Target, an ABM domain-containing protein from a Gemmatimonadota bacterium: MSCTVIVEFRATQEGAAEFRQSLHEALRTTRNYDGNLMCEELHNQDDPCSFVVFQKWSERAKQEAYLNWRGETGLMDEIGPLLDGDPTIRIFDQIPTG

Starting antibody Fv: VH: QVQLQESGPGLVKPSETLSLTCTVSGGSVISGDLIWGWIRQPPGKGLEWIGSINDGRKTRYNPSLKSRVTISVDTSKNQFSLKMNSMTAADTAVYYCARRDFGYDSDDGPHPLPKKDYWGQGTLVTVSS VL: QSALTQPPSVSGAPGQRVAISCTGSSADVGGYLLIHWYQQLPRTAPKLLIYGSNEHISGVPDRFSGSQSGTSASLVITGLQPEDEADYFCQSFEIFKRTKVFGTGTKVTVL

Structure prediction before any mutation:
């Protein structure tokens, strides 16, 4: 079952520039991970510390495997110190418009 | 075939520092993300994760133990180490080293192989008062 | 803080089906935890049995299966055999805390 994922990050003031660079590089791998259909990085125009990653996955199980892989292989060890609090992850069904 | 073996003292006095080493033998032509960890199990009880180090550089520790634990790697000796300060009787346990392989090769590789866990046989560490 | 709760014991006769639950709290990441299952035979190191929802490690019999929904996971053994008598632990990685958490453990007894 496919899903749409929104991940929200808040960086610290002093970490925002490094976080942006690190996130950009990490998302190259995300776009190539089995099951990823789309991954976009958004930066809040009014808040330099606020970032959103918008993703679509072919199957929720593949998104979950990806997230576990990221957790175990250390992305959060790299970016976590740059963040002001935990990211939020919300997972959605896409409702067709018609 | 990868094999892990714990070595170190079986007996530690209260308040002293435990030092354990995990030696890795056997080769793998497969490269990938490697997670090294220490886990302990008090006799007759469950498993407690102590900490881990990924790809030899970044460490993570169980928050309840963080103030007294150090994990390090010595790449020249193919060894992975645990130091735990201020040992007490509550730290008596079988200590395991473990390695989790996330499959092959590149940081842009999209196809993780099935997970492989390698565990040492464990070493009992007794803290005698 | 975070814990993965399992029943202390389950039992069944040879050939029967047993199920072991593993439940995290809602504070443990909702549906983001990928639950793995370990078997620990007496006086041996734990052995990874099921990775994630239902990926079998090489050599694991088909009678073992896993499923996961939300903060809950289940390990099912169909056709229970005497050699399946062991302790079973679920394990998850708390992504944002960067910590591993083991379940409380379940002893499976074959009657």
């Amino acid at each position: 079952m496919s899903c749409t994922v929104i991940v929200e990050f808040r960086a610290t003031q002093e970490g925002a520039a490094e976080f942006r660079q690190s996130l950009h590089e990490a998302l190259r791998t995300t776009r190539n991970y089995d099951g990823n259909l789309m991954c976009e990085e958004l930066h809040n125009q009014d808040d330099p510390c606020s970032f959103v990653v918008f993703q679509k996955w072919s199957e929720r199980a593949k998104q979950e495997a990806y997230l576990n892989w990221r957790g175990e292989t250390g992305l959060m060890d790299e970016i976590g110190p740059l963040l002001d609090g935990d990211p939020t992850i919300r997972i959605f069904d896409q409702i067709p418009t018609g | 075939q990868v094999q892990l073996q714990e070595s170190g003292p079986g007996l530690v006095k209260p308040s002293e520092t435990l030092s354990l080493t995990c030696t890795v033998s056997g080769g793998s032509v497969i490269s990938g993300d490697l997670i090294w960890g220490w886990i302990r199990q008090p006799p007759g009880k469950g498993l407690e994760w102590i900490g881990s180090i990924n790809d030899g550089r970044k460490t993570r520790y169980n928050p309840s133990l963080k103030s007294r634990v150090t994990i390090s790697v010595d790449t020249s000796k193919n060894q992975f180490s645990l130091k735990m300060n201020s040992m007490t009787a509550a730290d008596t346990a079988v200590y395991y080293c473990a390695r989790r392989d996330f499959g092959y090769d590149s940081d842009d590789g999209p196809h993780p192989l099935p997970k492989k866990d390698y565990w040492g046989q464990g070493t009992l560490v007794t803290v005698s008062s | 803080q975070s814990a993965l709760t399992q029943p202390p014991s389950v039992s069944g006769a040879p050939g029967q089906r047993v199920a072991i639950s593993c439940t995290g709290s809602s504070a443990d990441v909702g549906g983001y935890l990928l639950i793995h299952w370990y078997q620990q035979l007496p006086r041996t190191a734990p052995k990874l049995l099921i990775y994630g929802s239902n990926e079998h490690i090489s050599g694991v019999p088909d009678r073992f299966s896993g499923s996961q929904s939300g903060t809950s996971a289940s390990l099912v053994i169909t056709g229970l055999q005497p050699e399946d008598e062991a302790d079973y632990f679920c394990q998850s990685f708390e992504i944002f805390k960067r910590t591993k958490v083991f379940g409380t453990g379940t002893k499976v007894t074959v009657l």

The site centres on the target's largely helical stretch from Arg60 to Asp77, flanked by a loop around Tyr33 and a loop and strand from Asp86 to Ile91. It mixes acidic side chains, such as Glu64, Glu72 and Asp77, with nonpolar ones, such as Leu67, Trp69, Met76 and Ile89.

Numbering is sequential along each chain, with no antibody scheme applied. Binder residues are marked heavy-chain or light-chain, and all others belong to the target. Each variant is made from, and compared with, the best design so far, called the baseline. All structures and outcomes here are computed, not measured.

## Variant 1: heavy-chain R100A

Heavy-chain Arg100, in CDR-H3, forms a salt bridge with target Glu72. Does binding rise after R100A?

Prediction: No, it stays flat. Alanine makes no lasting contact, but new ones elsewhere, including heavy-chain Tyr104 against Trp69, may compensate. The starting design remains the baseline.

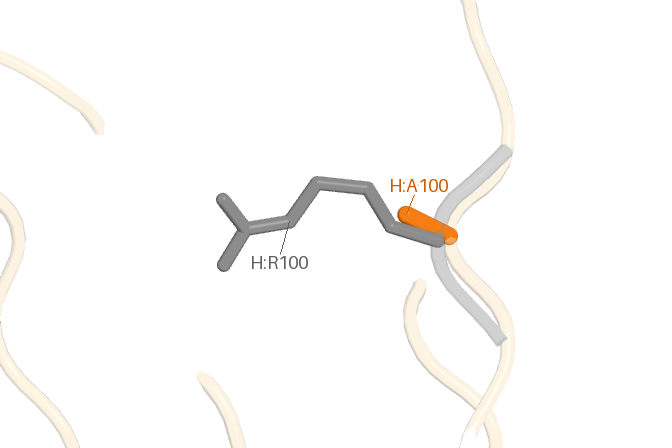
Heavy-chain R100A, with the old binder overlaid on the new pose: old side chains are gray, new ones orange and target residues blue, though none is near enough to appear here. The close-ups each come from a single predicted structure, whose polar contacts are dashed; the description keeps to bonds found in a majority of the models.

## Variant 2: heavy-chain K58S

Heavy-chain Lys58, in CDR-H2, rests against target Asp77. Does K58S compromise recognition?

Prediction: No, recognition improves, and K58S joins the baseline. Serine keeps the contact and adds a hydrogen bond to Asp77, suggesting that a short hydroxyl is better placed than a long, flexible amine. A new salt bridge from light-chain Lys97 to Asp86 may also help.

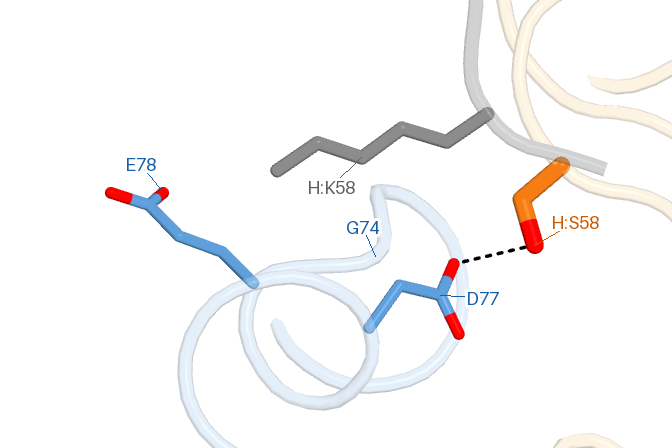
Heavy-chain K58S beside target Gly74, Asp77 and Glu78.

## Variant 3: light-chain E55I

Light-chain Glu55, in CDR-L2, only grazes target Ala61. Does E55I represent an improvement in binding?

Prediction: Yes, an improvement, and it is carried forward. Isoleucine settles against Ala61 and Ala65. Their methyl groups, one helical turn apart, probably suit a nonpolar partner better than a carboxylate.

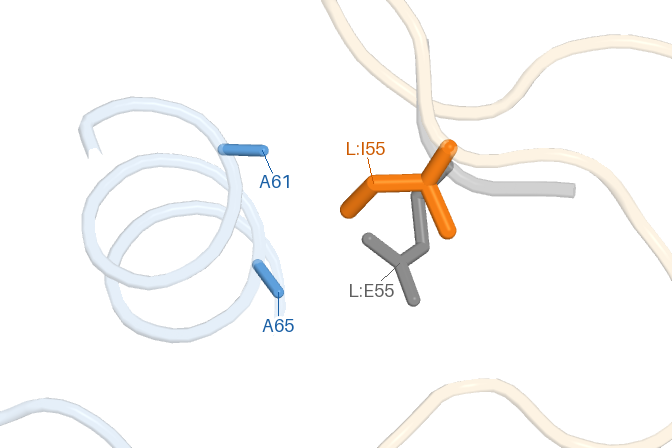
Light-chain E55I beside target Ala61 and Ala65.

## Variant 4: heavy-chain H111V

Heavy-chain His111, in CDR-H3, lies against target Tyr33 and Asp34. Does H111V gain or lose affinity?

Prediction: Neither; affinity is about unchanged, and histidine stays. Valine merely brushes Tyr33 and Trp69, so the histidine's packing appears dispensable.

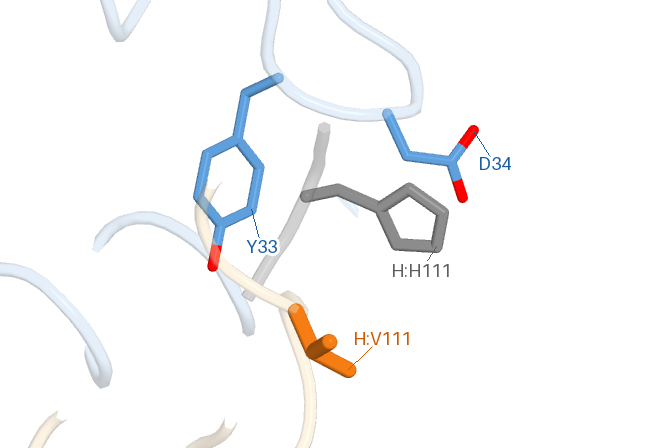
Heavy-chain H111V beside target Tyr33 and Asp34.

## Variant 5: light-chain S53I and R98W

Light-chain Ser53, in CDR-L2, hydrogen-bonds to target Glu64. Light-chain Arg98, in CDR-L3, touches Gly71 and forms a salt bridge with Asp77. What is the expected outcome of S53I with R98W?

Prediction: Likely greatly impaired relative to the baseline. Isoleucine hardly reaches Glu64, while tryptophan meets Gly71 and Met76 but cannot replace the salt bridge. Losing polar partners for two acids is a plausible cause, though the edits' effects cannot be separated.

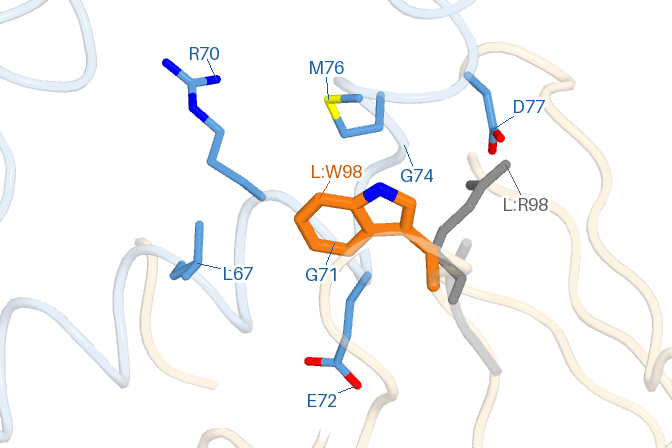
Light-chain R98W amid target residues including Gly71, Met76 and Asp77.

## Variant 6: heavy-chain N54F

Heavy-chain Asn54, in CDR-H2, hydrogen-bonds to the backbone of target Thr73. Does binding rise after N54F?

Prediction: No, it stays level, and the baseline holds. Phenylalanine leans on Thr73, apparently an even trade of a hydrogen bond for packing.

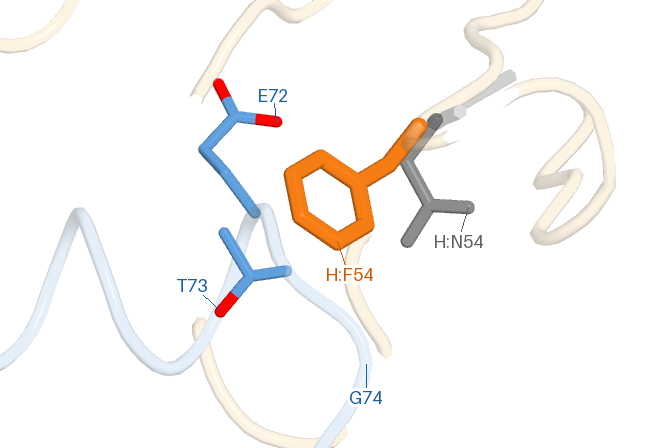
Heavy-chain N54F beside target Glu72, Thr73 and Gly74.

## Variant 7: light-chain F93L

Light-chain Phe93, in CDR-L3, covers target Asn68, Gly71 and Glu72. Does F93L compromise recognition?

Prediction: Yes, recognition is compromised. Leucine retains only the Asn68 contact. Glycine leaves the helix backbone exposed, and a flat ring probably covers that surface better than a branched side chain.

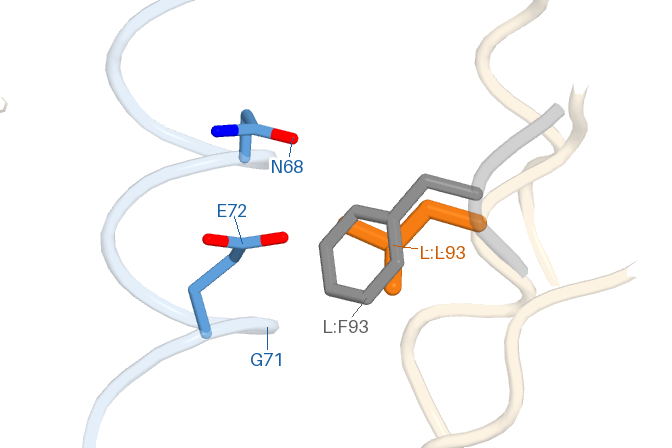
Light-chain F93L beside target Asn68, Gly71 and Glu72.

## Variant 8: heavy-chain N54F and light-chain F93L

Heavy-chain Asn54 bonds to the target's Thr73 backbone, and light-chain Phe93 spans Asn68, Gly71 and Glu72. Does combining N54F and F93L improve binding?

Prediction: No, it is a regression. The new phenylalanine meets Thr73, and leucine now reaches all three of the old ring's partners. The single edits point to F93L as the likely cause, although its contacts here do not explain the loss.

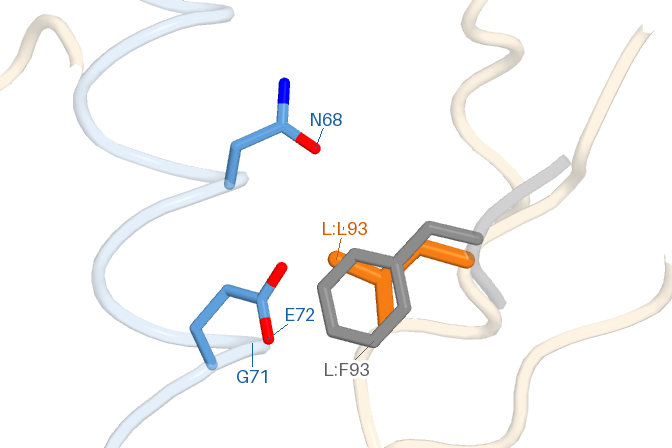
Light-chain F93L in the double variant, with target Asn68, Gly71 and Glu72.

## Variant 9: heavy-chain L113I

Heavy-chain Leu113, in CDR-H3, skims target Tyr33 and Ala65. What binding outcome is expected from L113I?

Prediction: Likely comparable to the baseline, which keeps leucine. Isoleucine has no stable contact, and there was probably little to lose.

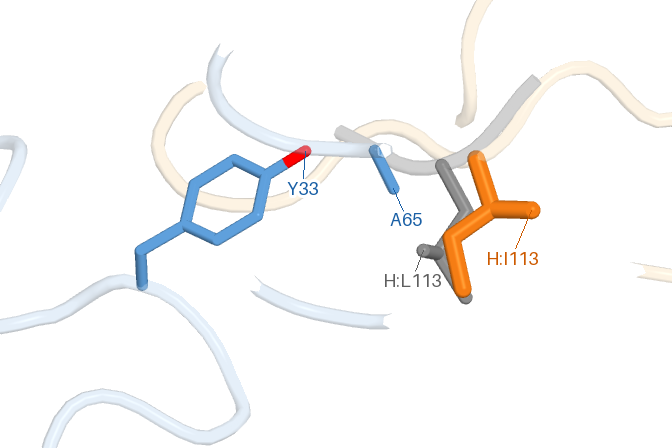
Heavy-chain L113I near target Tyr33 and Ala65.

## Variant 10: heavy-chain N54F and P114V

Heavy-chain Asn54 bonds to the target's Thr73 backbone, while heavy-chain Pro114, in CDR-H3, has no consistent contact. Does N54F with P114V gain or lose affinity?

Prediction: It gains affinity by a large margin, and both edits enter the baseline. Phenylalanine lies across Thr73 and Gly74, and valine just reaches Asn68, which loses its hydrogen bond to light-chain Tyr51 and its contact with light-chain Phe93.

N54F alone is neutral, so P114V seems to matter, either by itself or in partnership. Replacing a rigid proline may let the loop settle differently, but the contacts do not account for so large a gain.

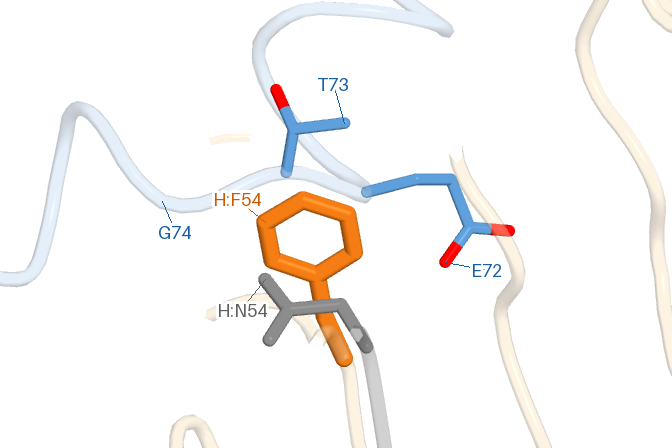
Heavy-chain N54F in the double variant, with target Glu72, Thr73 and Gly74.

## Variant 11: light-chain L34R

Light-chain Leu34, in CDR-L1, nestles among target Glu64, Leu67 and Asn68. Does binding rise after L34R?

Prediction: No, it falls sharply. Arginine still meets Glu64 and Asn68, but gives up Leu67 and comes close to the target's Arg60. Charge repulsion and lost nonpolar packing probably both contribute.

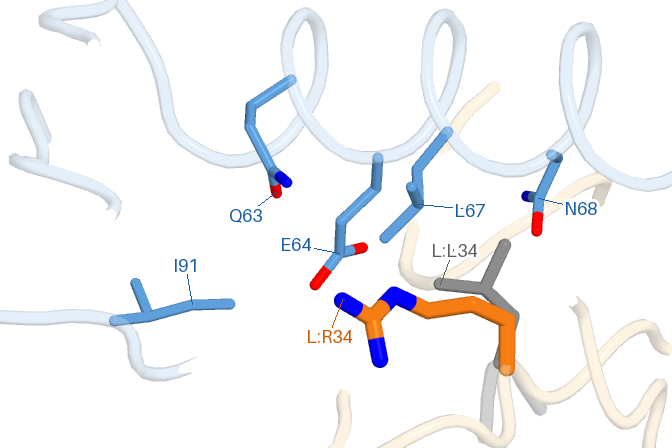
Light-chain L34R amid target residues including Glu64, Leu67 and Asn68.

## Variant 12: heavy-chain I35N and light-chain L34W

Heavy-chain Ile35, in CDR-H1, touches target Glu72, and light-chain Leu34 contacts Glu64, Leu67 and Asn68. Do I35N and L34W together compromise recognition?

Prediction: Yes, severely. Yet asparagine hydrogen-bonds to Glu72 and tryptophan keeps all of leucine's partners. Light-chain Tyr32 does lose Leu67, hinting at crowding, and burying a polar amide may also be costly. Neither edit can be blamed alone.

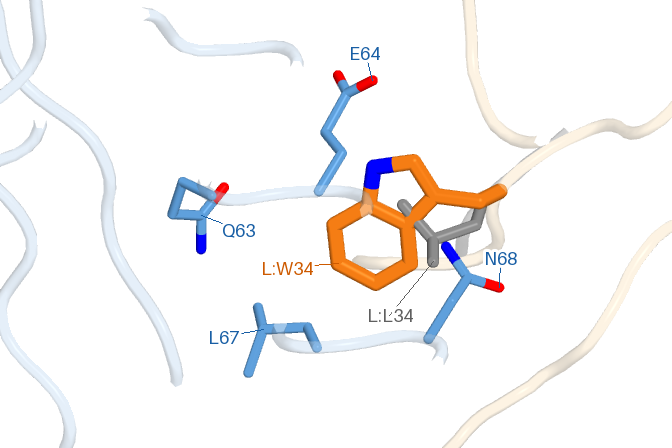
Light-chain L34W beside target Gln63, Glu64, Leu67 and Asn68.

## Variant 13: light-chain G30S

Light-chain Gly30, in CDR-L1, makes only glancing contact with target Asp86, Pro87 and Thr88. Does G30S represent an improvement?

Prediction: No; binding is neither better nor worse, and glycine stays. Serine grazes the same residues, apparently tolerated at this edge without adding anything.

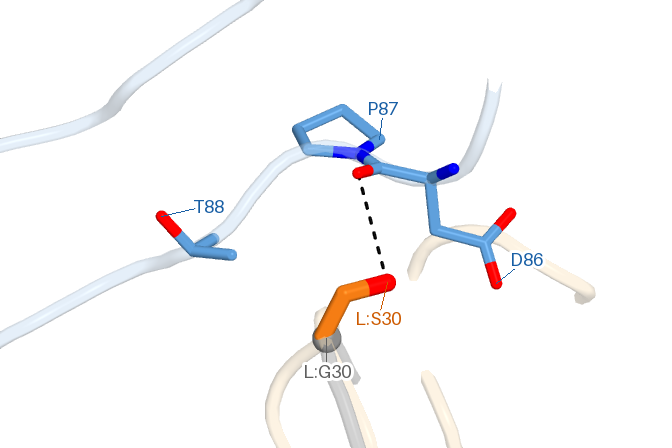
Light-chain G30S near target Asp86, Pro87 and Thr88.

## Variant 14: light-chain F93K

In the current baseline, light-chain Phe93 rests on target Gly71 and Glu72. Does F93K gain or lose affinity?

Prediction: It loses a great deal of affinity. This happens even though lysine keeps both contacts, hydrogen-bonds to Asn68 and forms a salt bridge with Glu72. Those bonds may not repay the cost of stripping water from a charge, and the loss with leucine suggests that the ring itself matters.

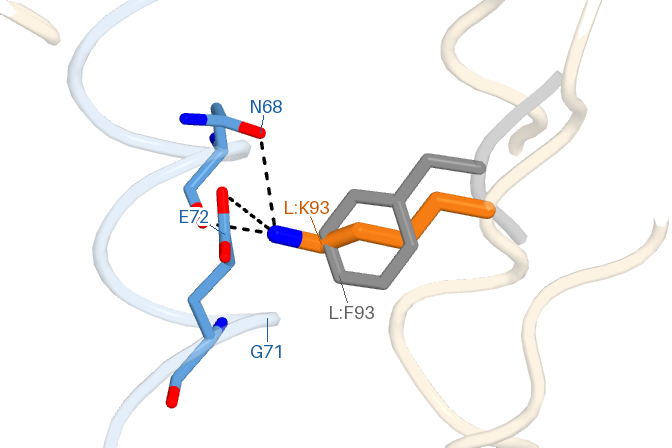
Light-chain F93K beside target Asn68, Gly71 and Glu72.

## Variant 15: heavy-chain R60Y

Heavy-chain Arg60, in CDR-H2, pairs its charge with target Asp77. What outcome is expected from R60Y?

Prediction: Likely comparable to the baseline, so arginine remains. Tyrosine hydrogen-bonds to Glu72 instead, and light-chain Arg98 gains bonds to the backbone of Gly71 and Glu72. These may offset the missing salt bridge.

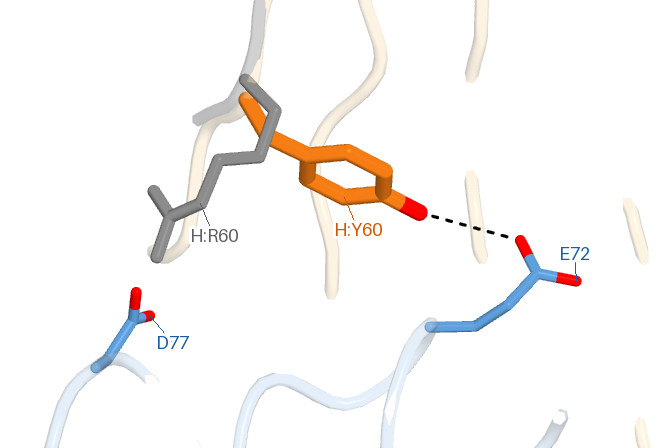
Heavy-chain R60Y beside target Glu72 and Asp77.

## Variant 16: light-chain G31L and R98S

Light-chain Gly31, in CDR-L1, has no lasting target contact, while light-chain Arg98 touches Gly71 and Met76 and forms a salt bridge with Asp77. Does binding rise after G31L with R98S?

Prediction: No, it falls steeply. Leucine finds no partner, and serine offers only a hydrogen bond to the Gly71 backbone. Losing the arginine is a plausible cause, but replacing a flexible glycine could also strain CDR-L1.

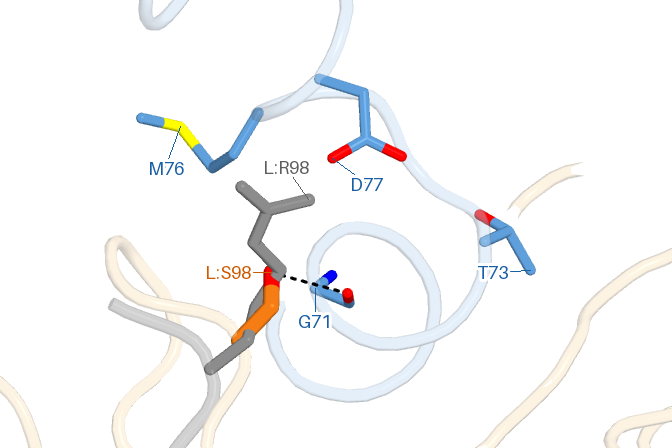
Light-chain R98S beside target Gly71, Thr73, Met76 and Asp77.

## Variant 17: light-chain I95F

Light-chain Ile95, in CDR-L3, sits against target Leu67. Does I95F compromise recognition?

Prediction: Yes, recognition is badly compromised. Phenylalanine reaches Arg70, Gly71 and Met76 as well as Leu67, but light-chain Ile55 loses Ala65 and light-chain Phe96 loses Asp86. The ring may act as a wedge that disturbs the fit elsewhere.

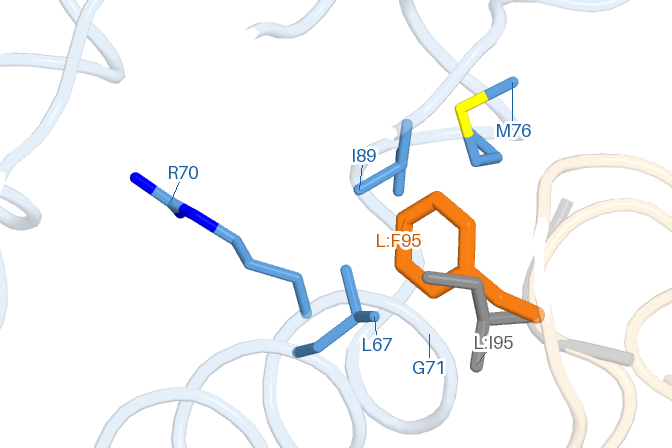
Light-chain I95F among target Leu67, Arg70, Gly71, Met76 and Ile89.

## Variant 18: light-chain I95Y

The baseline still has light-chain Ile95 against target Leu67. Does I95Y represent an improvement?

Prediction: No, a large regression. Tyrosine touches the same residues as phenylalanine, plus Ile89. Light-chain Ile55 again loses Ala65, and light-chain Tyr32 loses its hydrogen bond to target Arg60. Both rings seem too bulky for this position.

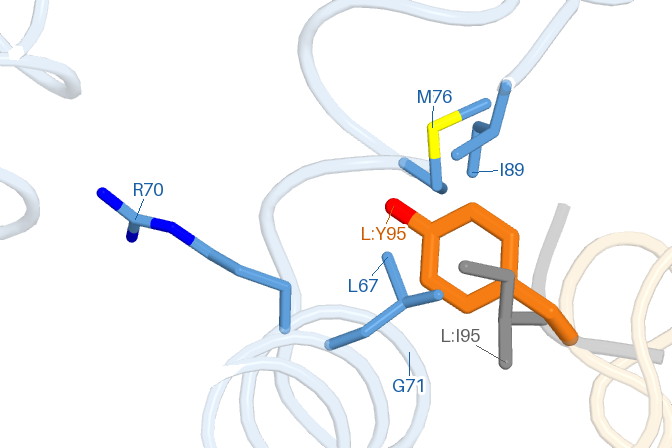
Light-chain I95Y among target Leu67, Arg70, Gly71, Met76 and Ile89.

## What this target wants

The best design is variant 10, which carries heavy-chain N54F, K58S and P114V and light-chain E55I. It is predicted to bind far better than the start, and its interface is modelled with confidence.

Final sequence: VH: QVQLQESGPGLVKPSETLSLTCTVSGGSVISGDLIWGWIRQPPGKGLEWIGSIFDGRSTRYNPSLKSRVTISVDTSKNQFSLKMNSMTAADTAVYYCARRDFGYDSDDGPHPLVKKDYWGQGTLVTVSS VL: QSALTQPPSVSGAPGQRVAISCTGSSADVGGYLLIHWYQQLPRTAPKLLIYGSNIHISGVPDRFSGSQSGTSASLVITGLQPEDEADYFCQSFEIFKRTKVFGTGTKVTVL

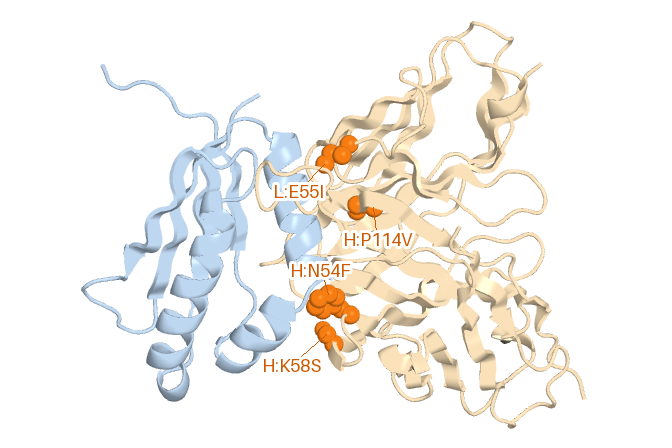
The final complex, with the target pale blue, the binder pale orange and side chains that differ from the start as orange spheres.

The predictions favor closely fitted nonpolar side chains along the target helix: light-chain Ile55 over Ala61 and Ala65, light-chain Leu34 and light-chain Ile95 against Leu67, and the ring of light-chain Phe93 over Gly71 and Glu72. Heavy-chain Phe54, over Thr73 and Gly74, is favored when paired with heavy-chain Val114. Aromatic residues left unedited also line the modelled interface, with light-chain Tyr32 and light-chain Phe96 on Ile89 and heavy-chain Phe102 on Trp69.

Around the target's acids, the predictions favor a short hydrogen-bond donor, heavy-chain Ser58, at Asp77. Keeping light-chain Arg98 at Asp77 and light-chain Ser53 at Glu64 looks prudent, though that evidence comes only from paired edits. The salt bridges of heavy-chain Arg60 and heavy-chain Arg100 each appear replaceable.

The predictions argue against positive charge at light-chain positions 34 and 93, against giving up the ring at light-chain 93, and against adding one at light-chain 95. On this helix, they favor a side chain whose size and polarity fit over one that simply makes more contacts.